Researcher: The target is the EthD domain-containing protein from Elsinoe australis: MSDGKFSIQVLYPASAAPTFNMDYYINVHVKKATDAFKDAGILSCIVSQLDPSSGYCVSTMMIFESKEAVEKNMSGPVAEELRNDVPNFSSEEPISLAGGVVSML

The starting antibody Fv is: VH: QVQLVQSGAEVKKPGASVKVSCKASGFTYELSILHWVRQAPGQRLEWMGWIQEFFDITIYDAKFQGRVTITRDTSASTAYMELSSLRSEDTAVYYCARTRGWIFYFRVWGQGTLVTVSS VL: DIVMTQSPDSLAVSLGERATINCKSSQSLLKKKKKKGGGAWYQQKPGQPPKLLIYWASKRASGVPDRFSGSGSGTDFTLTISSLQAEDVAVYYCKQSGMYSTFGGGTKVEIK

Here is the predicted structure of the unmutated complex.
């Protein structure tokens, strides 16, 4: 299980909702991420618009084939570009959560 | 909220090594990056490197490559910065600082650790 | 490395007056950042660690008074203290968001 699939969830705070640019996020930011990661073990990427009453307005769940695939992608030049791109679509920094996938149905 | 508490001041001779600890107090579930930044007396702040706390990915500034090692002990919520082959120019206050998420704005700083290198 | 150059090195301002600090980077971090800058400003008082004031060029960090404002994009960034208070006496440093950016050399702000 420790060598199984691995998830990264990125959550944007509800306070970002009023000005969050979803079109840019999906068509520029997430596209750049998924294009860069497709040969580095990304398996899926799901962007959800959340009810802000949850405390968050946007969730992006990425599944990678392994923890090692995530590690390899975090230090590259595309990761730096993605880190610096956030103010182009969000007024707030996101948080990121990581975990091993224990079940997929 | 989260606080960073560093180990105490150290006095070292040239050629020695120093290992400074940085313990996180408080609790967070989110991924974070811990940075090390130093400041020589009267000088500007100087970034040294970082570690991604969950993945143990490290990146060092070229100036310190080969002399600095950043590590962590997850069970103790503690990171370490070791600087080897010390010179008098390494006399500085060494800070750990933490970012939220993957944007490099140093929101939380340790209190600093003075390292003095003298013969 | 992206070199940050601050001006002035020191600044004396009367209480209640405006203080303006400038920062120039040797290059911009990313082309897409033309809409929003990546500049940050830190305040440091003697014997204390730095404190984040401004990030993303113009966004105030939590708890930072409204008298602090930031502006700029690309290579040019400005920190303004609209009405200087006694507690604002400190050294101010700029840095762009990238890890390979240097900190600026600092600007010491004093009461005239």
């Amino acid at each position: 299980m420790s060598d199984g699939k691995f998830s990264i969830q990125v959550l944007y705070p509800a306070s970002a909702a009023p000005t969050f640019n979803m079109d840019y996020y999906i068509n520029v930011h997430v596209k750049k991420a998924t294009d860069a990661f497709k040969d580095a073990g990304i398996l899926s990427c799901i962007v959800s618009q959340l009810d802000p009453s949850s405390g968050y307005c946007v969730s992006t769940m990425m599944i990678f084939e392994s923890k090692e695939a995530v590690e390899k992608n975090m230090s590259g030049p595309v990761a730096e570009e993605l880190r610096n791109d956030v103010p182009n679509f969000s007024s707030e920094e996101p948080i990121s959560l990581a975990g091993g996938v224990v079940s997929m149905l | 909220q989260v606080q960073l508490v560093q180990s105490g001041a150290e006095v070292k001779k040239p050629g020695a090594s120093v290992k400074v600890s940085c313990k996180a107090s408080g609790f967070t579930y989110e991924l974070s990056i811990l940075h090390w930044v130093r400041q020589a007396p009267g000088q500007r702040l100087e970034w040294m490197g970082w570690i991604q706390e969950f993945f143990d990915i490290t990146i060092y500034d070229a100036k310190f490559q080969g002399r600095v090692t950043i590590t962590r002990d997850t069970s103790a919520s503690t990171a370490y910065m070791e600087l080897s082959s010390l010179r008098s120019e390494d006399t500085a206050v060494y800070y750990c600082a933490r970012t939220r998420g993957w944007i490099f704005y140093f929101r939380v700083w340790g209190q600093g650790t003075l390292v003095t290198v003298s013969s | 490395d992206i070199v940050m150059t601050q001006s002035p090195d020191s600044l004396a301002v009367s209480l209640g007056e405006r203080a303006t600090i400038n920062c120039k980077s040797s290059q911009s971090l990313l082309k897409k950042k033309k809409k929003k800058g990546g500049g940050a400003w830190y305040q440091q008082k003697p014997g204390q660690p730095p404190k984040l004031l401004i990030y993303w060029a113009s966004k105030r960090a939590s708890g930072v008074p409204d008298r602090f404002s930031g502006s700029g994009s690309g290579t040019d960034f400005t920190l303004t203290i609209s009405s200087l208070q006694a507690e604002d006496v400190a050294v101010y440093y700029c840095k762009q968001s990238g890890m390979y950016s240097t900190f600026g050399g600092g600007t010491k702000v004093e009461i005239k």

Modeller: All the structures and binding effects here are computed predictions, not measurements.

Researcher: Do H:F55L and H:W102M leave the target bound more firmly than the starting baseline does?

Modeller: No, less firmly, by prediction. H: and L: mark the heavy and light chains, each numbered sequentially; unprefixed residues are the target's. In CDR-H2, H:F55 lies against F6, I8, K67, V70 and E71. Leucine gains A98 but loses I8 and E71, perhaps covering this largely nonpolar patch less well. In CDR-H3, H:M102 keeps tryptophan's R83 contact, adding M74 and a backbone hydrogen bond to R83. Neither mutation carries forward.

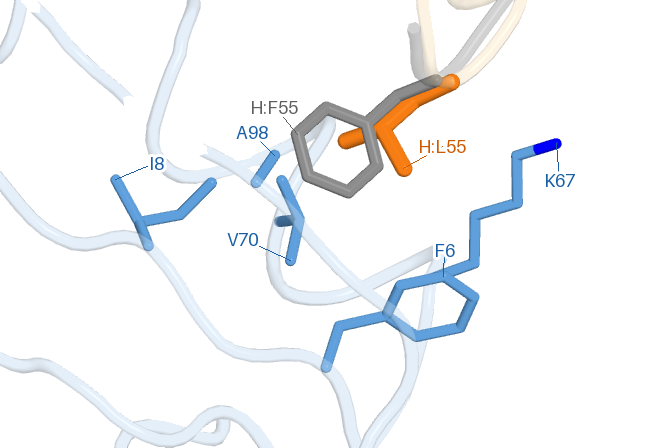
H:F55L near F6, I8, K67, V70 and A98, with the old side chain gray, the new one orange and target residues blue. The close-ups each come from a single predicted structure, whose polar contacts are dashed; only those that persist from model to model count as bonds in the text.

Researcher: Describe the change in predicted affinity from H:I57V.

Modeller: It holds about steady. The shorter CDR-H2 side chain keeps E71 and gives up M74, a contact that apparently matters little here. The baseline stays.

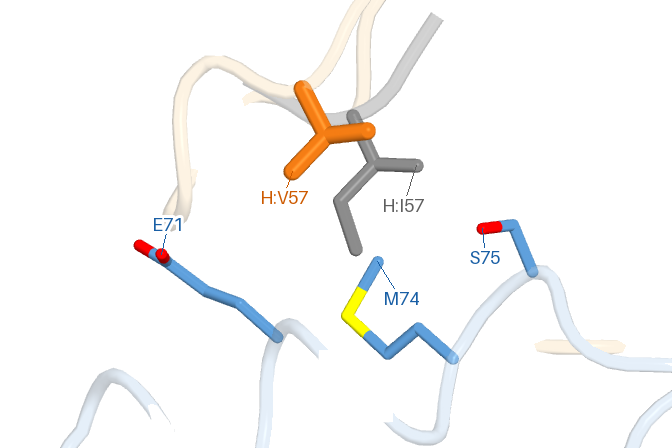
H:I57V near E71, M74 and S75.

Researcher: Tell me if H:I103M with L:G38P compromises binding.

Modeller: It doesn't; the pair strengthens predicted binding and becomes the baseline. In CDR-H3, H:I103 touches only E93, whereas the longer, flexible methionine also reaches R83 and V86. L:P38 just grazes N84, though proline may stiffen CDR-L1. L:K34 gains a salt bridge to D85, while L:S97 loses its hydrogen bond to N84. Neither mutation can be credited alone.

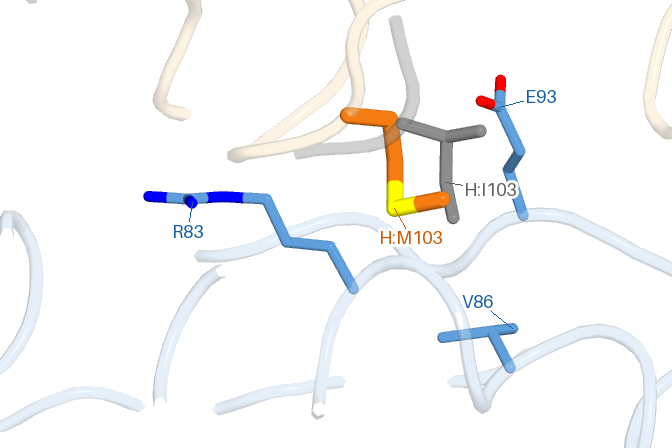
H:I103M near R83, V86 and E93.

Researcher: Is the target held more firmly with H:I57V and H:W102M together?

Modeller: Yes, more firmly in the model, and both carry forward. H:M102 preserves the M74 and R83 contacts that tryptophan makes in this baseline. Position H:57 switches from E71 to M74, which H:Q52 and H:F55 now touch too, though the D85 salt bridge goes. Smaller side chains may let the loops close around nonpolar M74. This also makes H:F55L the likelier liability in the first step.

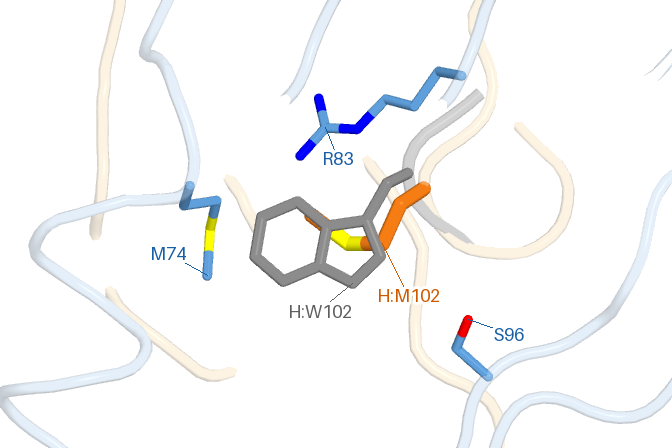
H:W102M near M74, R83 and S96.

Researcher: What happens to predicted affinity with L:K34Q?

Modeller: It stays about level. Neither lysine nor glutamine at this CDR-L1 position makes a lasting target contact here, so the charge seems dispensable. The baseline keeps lysine.

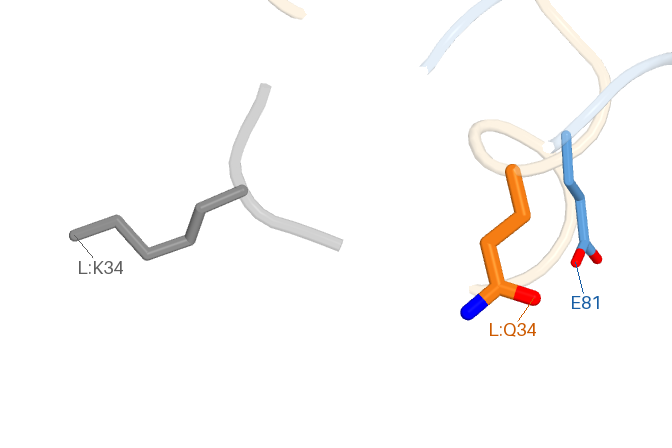
L:K34Q with the target's E81.

Researcher: Do H:F55I and L:Y55N compromise binding?

Modeller: Yes, severely, according to the prediction. Isoleucine retains V70 and E71 but loses F6, I8, K67 and M74, suggesting that a compact, branched side chain cannot span what the ring does. In the framework, L:Y55 rests against E93, which asparagine only brushes. Either loss could contribute, and both mutations are dropped.

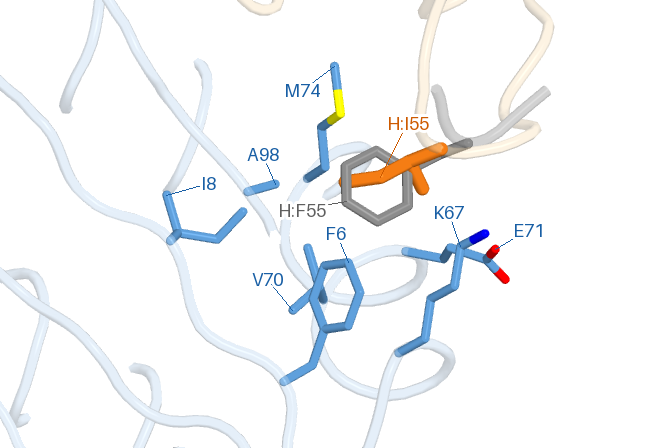
H:F55I near F6, I8, K67, V70, E71 and M74.

Researcher: Do H:G101D and L:M99V give a firmer hold than the baseline?

Modeller: No, the predicted hold is weaker, so neither is kept. In CDR-L3, L:M99 reaches S75, A79 and E80, with a backbone hydrogen bond to E80; the shorter valine merely touches E80. Position H:101 makes only glancing contacts either way, but neighbouring H:M102 loses M74 and its bond to R83. Replacing glycine may distort CDR-H3.

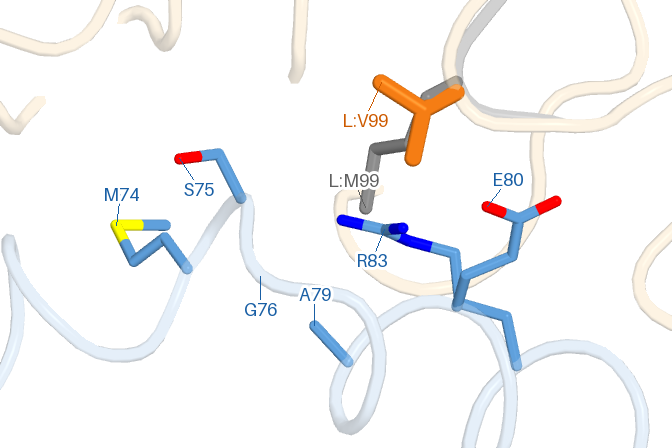
L:M99V near S75, A79 and E80.

Researcher: Describe how predicted affinity responds to H:L31Y and L:K59L.

Modeller: It falls sharply. In CDR-H1, tyrosine preserves the backbone hydrogen bond to the strand residue S96 but loses L97. In CDR-L2, L:K59 forms a salt bridge with E92 and a hydrogen bond to the S91 backbone, and leucine can make neither. That is a plausible cost, though the tyrosine may share the blame. The baseline stands.

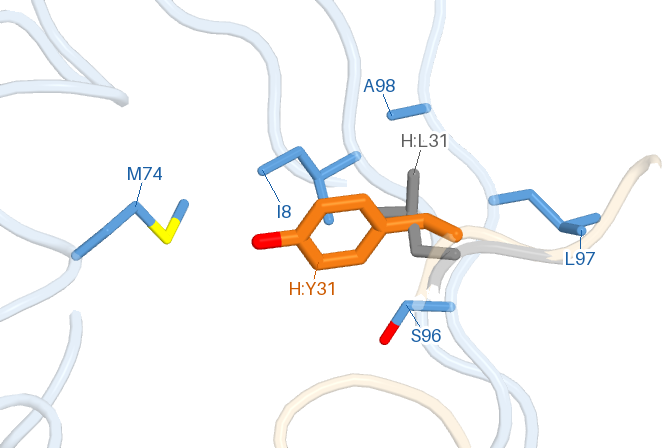
H:L31Y near S96, L97 and A98.

Researcher: Tell me whether binding suffers with H:E30L and H:M102D.

Modeller: Yes, predicted binding suffers heavily, and both are discarded. Position H:30 touches I95 with either side chain. H:D102, however, gives up M74 and R83 and puts a negative charge close to E93. Repulsion and lost nonpolar contact probably combine, especially as H:Q52 and H:V57 also leave M74.

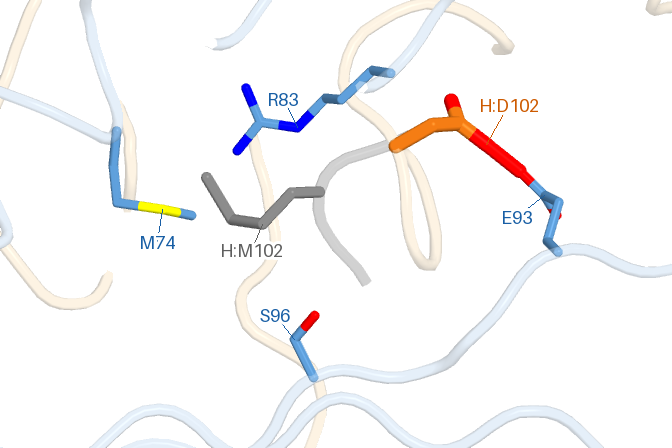
H:M102D near M74, R83 and E93.

Researcher: Is the target bound more firmly with H:Y29R and H:E30R in CDR-H1?

Modeller: No, the model has it bound less firmly. Position H:29 loses a faint L97 contact, while H:R30 keeps I95 and adds a hydrogen bond to Y56. Elsewhere, H:F54 loses A98, H:F55 loses I8 and H:M103 loses P94, so adjacent arginines may unsettle the wider fit. Neither carries forward.

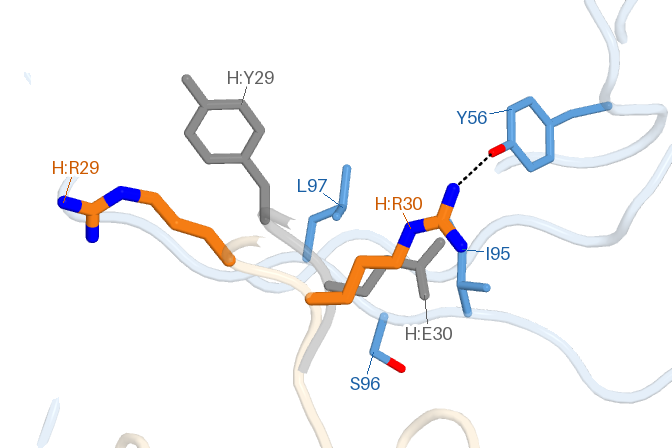
H:Y29R and H:E30R near Y56, I95, S96 and L97.

Researcher: How does predicted affinity change with H:V57T and L:W56P?

Modeller: It drops a long way, so the baseline remains. In CDR-L2, L:W56 spreads across V86, P87, S91, E92 and E93, whereas proline only skims P87. Losing that broad ring surface is probably costly. H:T57 also trades M74 for a hydrogen bond to E71, and its share is unresolved.

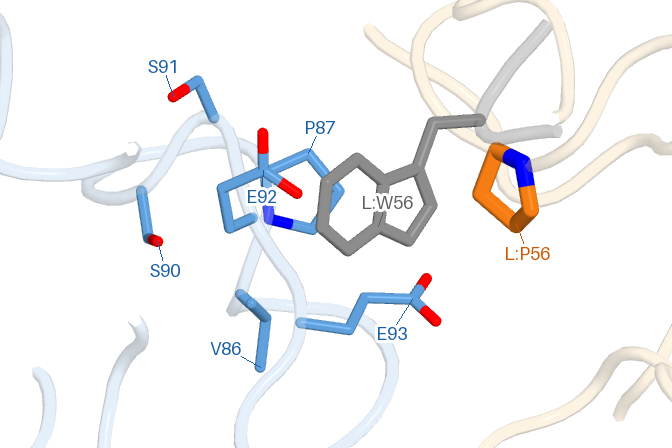
L:W56P near V86, P87, S91, E92 and E93.

Researcher: Is binding compromised by H:L31G with H:F55A?

Modeller: Yes, the predicted loss is large, and neither is retained. Glycine loses leucine's contacts along S96, L97 and A98, including the backbone hydrogen bond, perhaps because the loop becomes too flexible. H:A55 touches F6 and A98 and bonds through the backbone to K67, but leaves I8, V70, E71 and M74. Two neighbouring nonpolar anchors shrink at once.

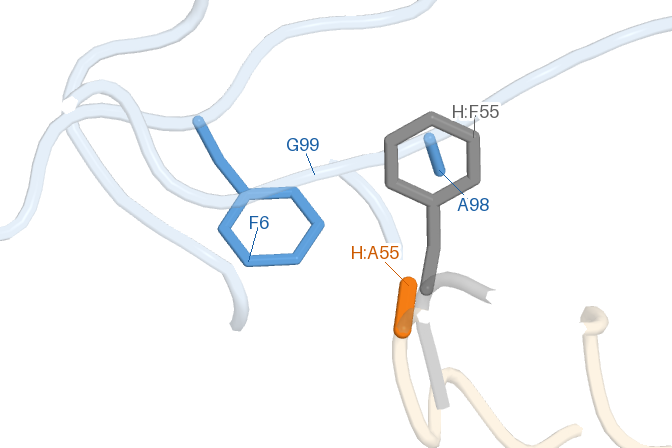
H:F55A near F6, A98 and G99.

Researcher: Does H:Y105N hold the target more firmly than the baseline does?

Modeller: Yes, more firmly, the prediction says, and it becomes the baseline. This CDR-H3 tyrosine only grazes E93, while asparagine forms a hydrogen bond to it. With no other mutation involved, the likely explanation is a short polar side chain placing its donor where the glutamate can use it.

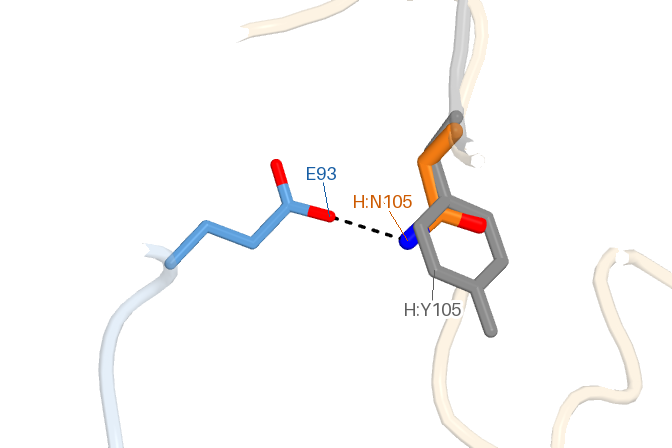
H:Y105N near E93.

Researcher: Describe the effect of H:F54P and H:F104H on predicted affinity.

Modeller: It falls. In CDR-H2, H:F54 meets F6, K67 and A98, while proline keeps only a trace of K67 and may bend the loop. In CDR-H3, H:H104 retains phenylalanine's E80 and R83 contacts and adds a hydrogen bond to E80, but loses N84. That bond is not enough to rescue the pair, and both are dropped.

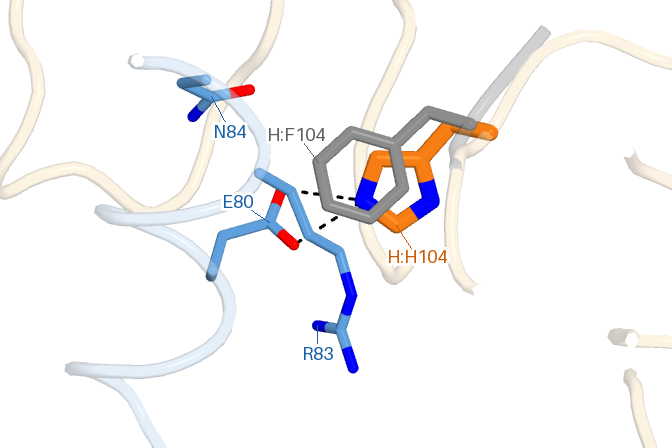
H:F104H near E80, R83 and N84.

Researcher: Tell me if H:F55G and H:M103L impair binding.

Modeller: Yes, modelled binding is impaired, so the baseline stays. H:L103 keeps methionine's V86, E93 and P94 contacts and adds R83. Glycine all but vacates the H:F55 patch, although H:F54 picks up V70 and E71. The missing ring seems the likelier cause.

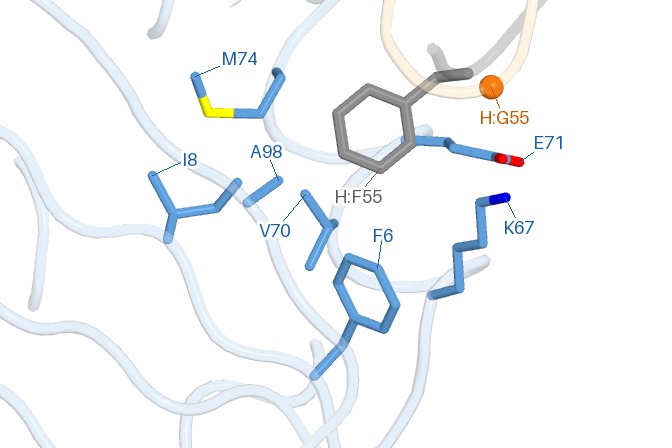
H:F55G near F6, I8, K67, V70, E71 and M74.

Researcher: Does H:F54D tighten the hold on the target?

Modeller: No, the predicted hold is about as firm as before. Aspartate loses the ring's contacts with F6, K67 and A98 but gains a backbone hydrogen bond to K67, whose positive charge may also compensate. This ring thus appears replaceable, though the baseline keeps it.

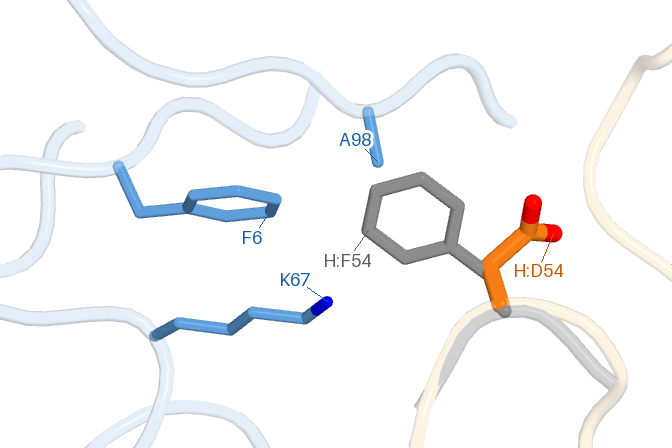
H:F54D near F6, K67 and A98.

Researcher: What does H:R107N do to predicted affinity?

Modeller: It leaves it about unchanged, and the mutation is not adopted. The CDR-H3 arginine's salt bridge to E93 gives way to a faint contact, and H:R100 loses E93 and P94. The contacts don't explain why this costs so little.

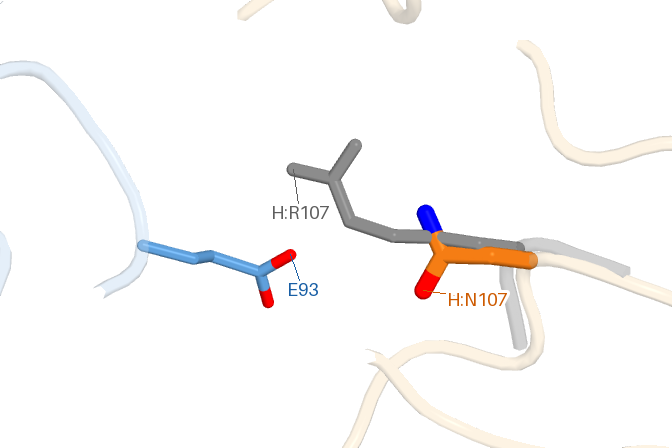
H:R107N near E93.

Researcher: Which design comes out best overall?

Modeller: The one carrying H:I57V, H:W102M, H:I103M, H:Y105N and L:G38P. It is predicted to bind far better than the start, with a confidently modelled interface.

Its sequence is: VH: QVQLVQSGAEVKKPGASVKVSCKASGFTYELSILHWVRQAPGQRLEWMGWIQEFFDVTIYDAKFQGRVTITRDTSASTAYMELSSLRSEDTAVYYCARTRGMMFNFRVWGQGTLVTVSS VL: DIVMTQSPDSLAVSLGERATINCKSSQSLLKKKKKKGPGAWYQQKPGQPPKLLIYWASKRASGVPDRFSGSGSGTDFTLTISSLQAEDVAVYYCKQSGMYSTFGGGTKVEIK

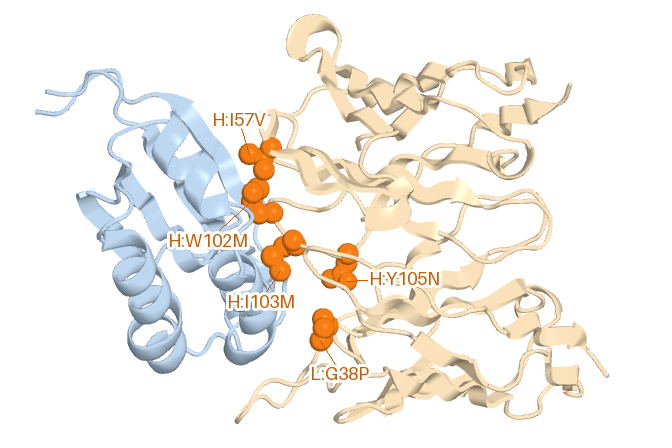
The final complex, with the target pale blue, the binder pale orange and side chains that differ from the start as orange spheres.

Researcher: What does this target want from a binder?

Modeller: The predictions favor broad rings at H:55, over F6, I8 and V70, and at L:56, across V86, P87 and the S91 to E93 loop. They favor leucine at H:31 beside the S96 strand, methionines at H:102 by M74 and R83 and at H:103 by V86 and P94, valine at H:57 alongside those methionines, and a long side chain at L:99 reaching A79 and E80. Most of these preferences are inferred from paired mutations.

The acidic loop suits lysine at L:59 for E92 and a short hydrogen-bond donor at H:105 for E93, the only gain isolated to one mutation. H:54, H:107 and L:34 each tolerate the single polar replacement tried alone. The predictions argue against shrinking the anchoring rings, placing negative charge near E93, or expecting an extra hydrogen bond to repay lost packing.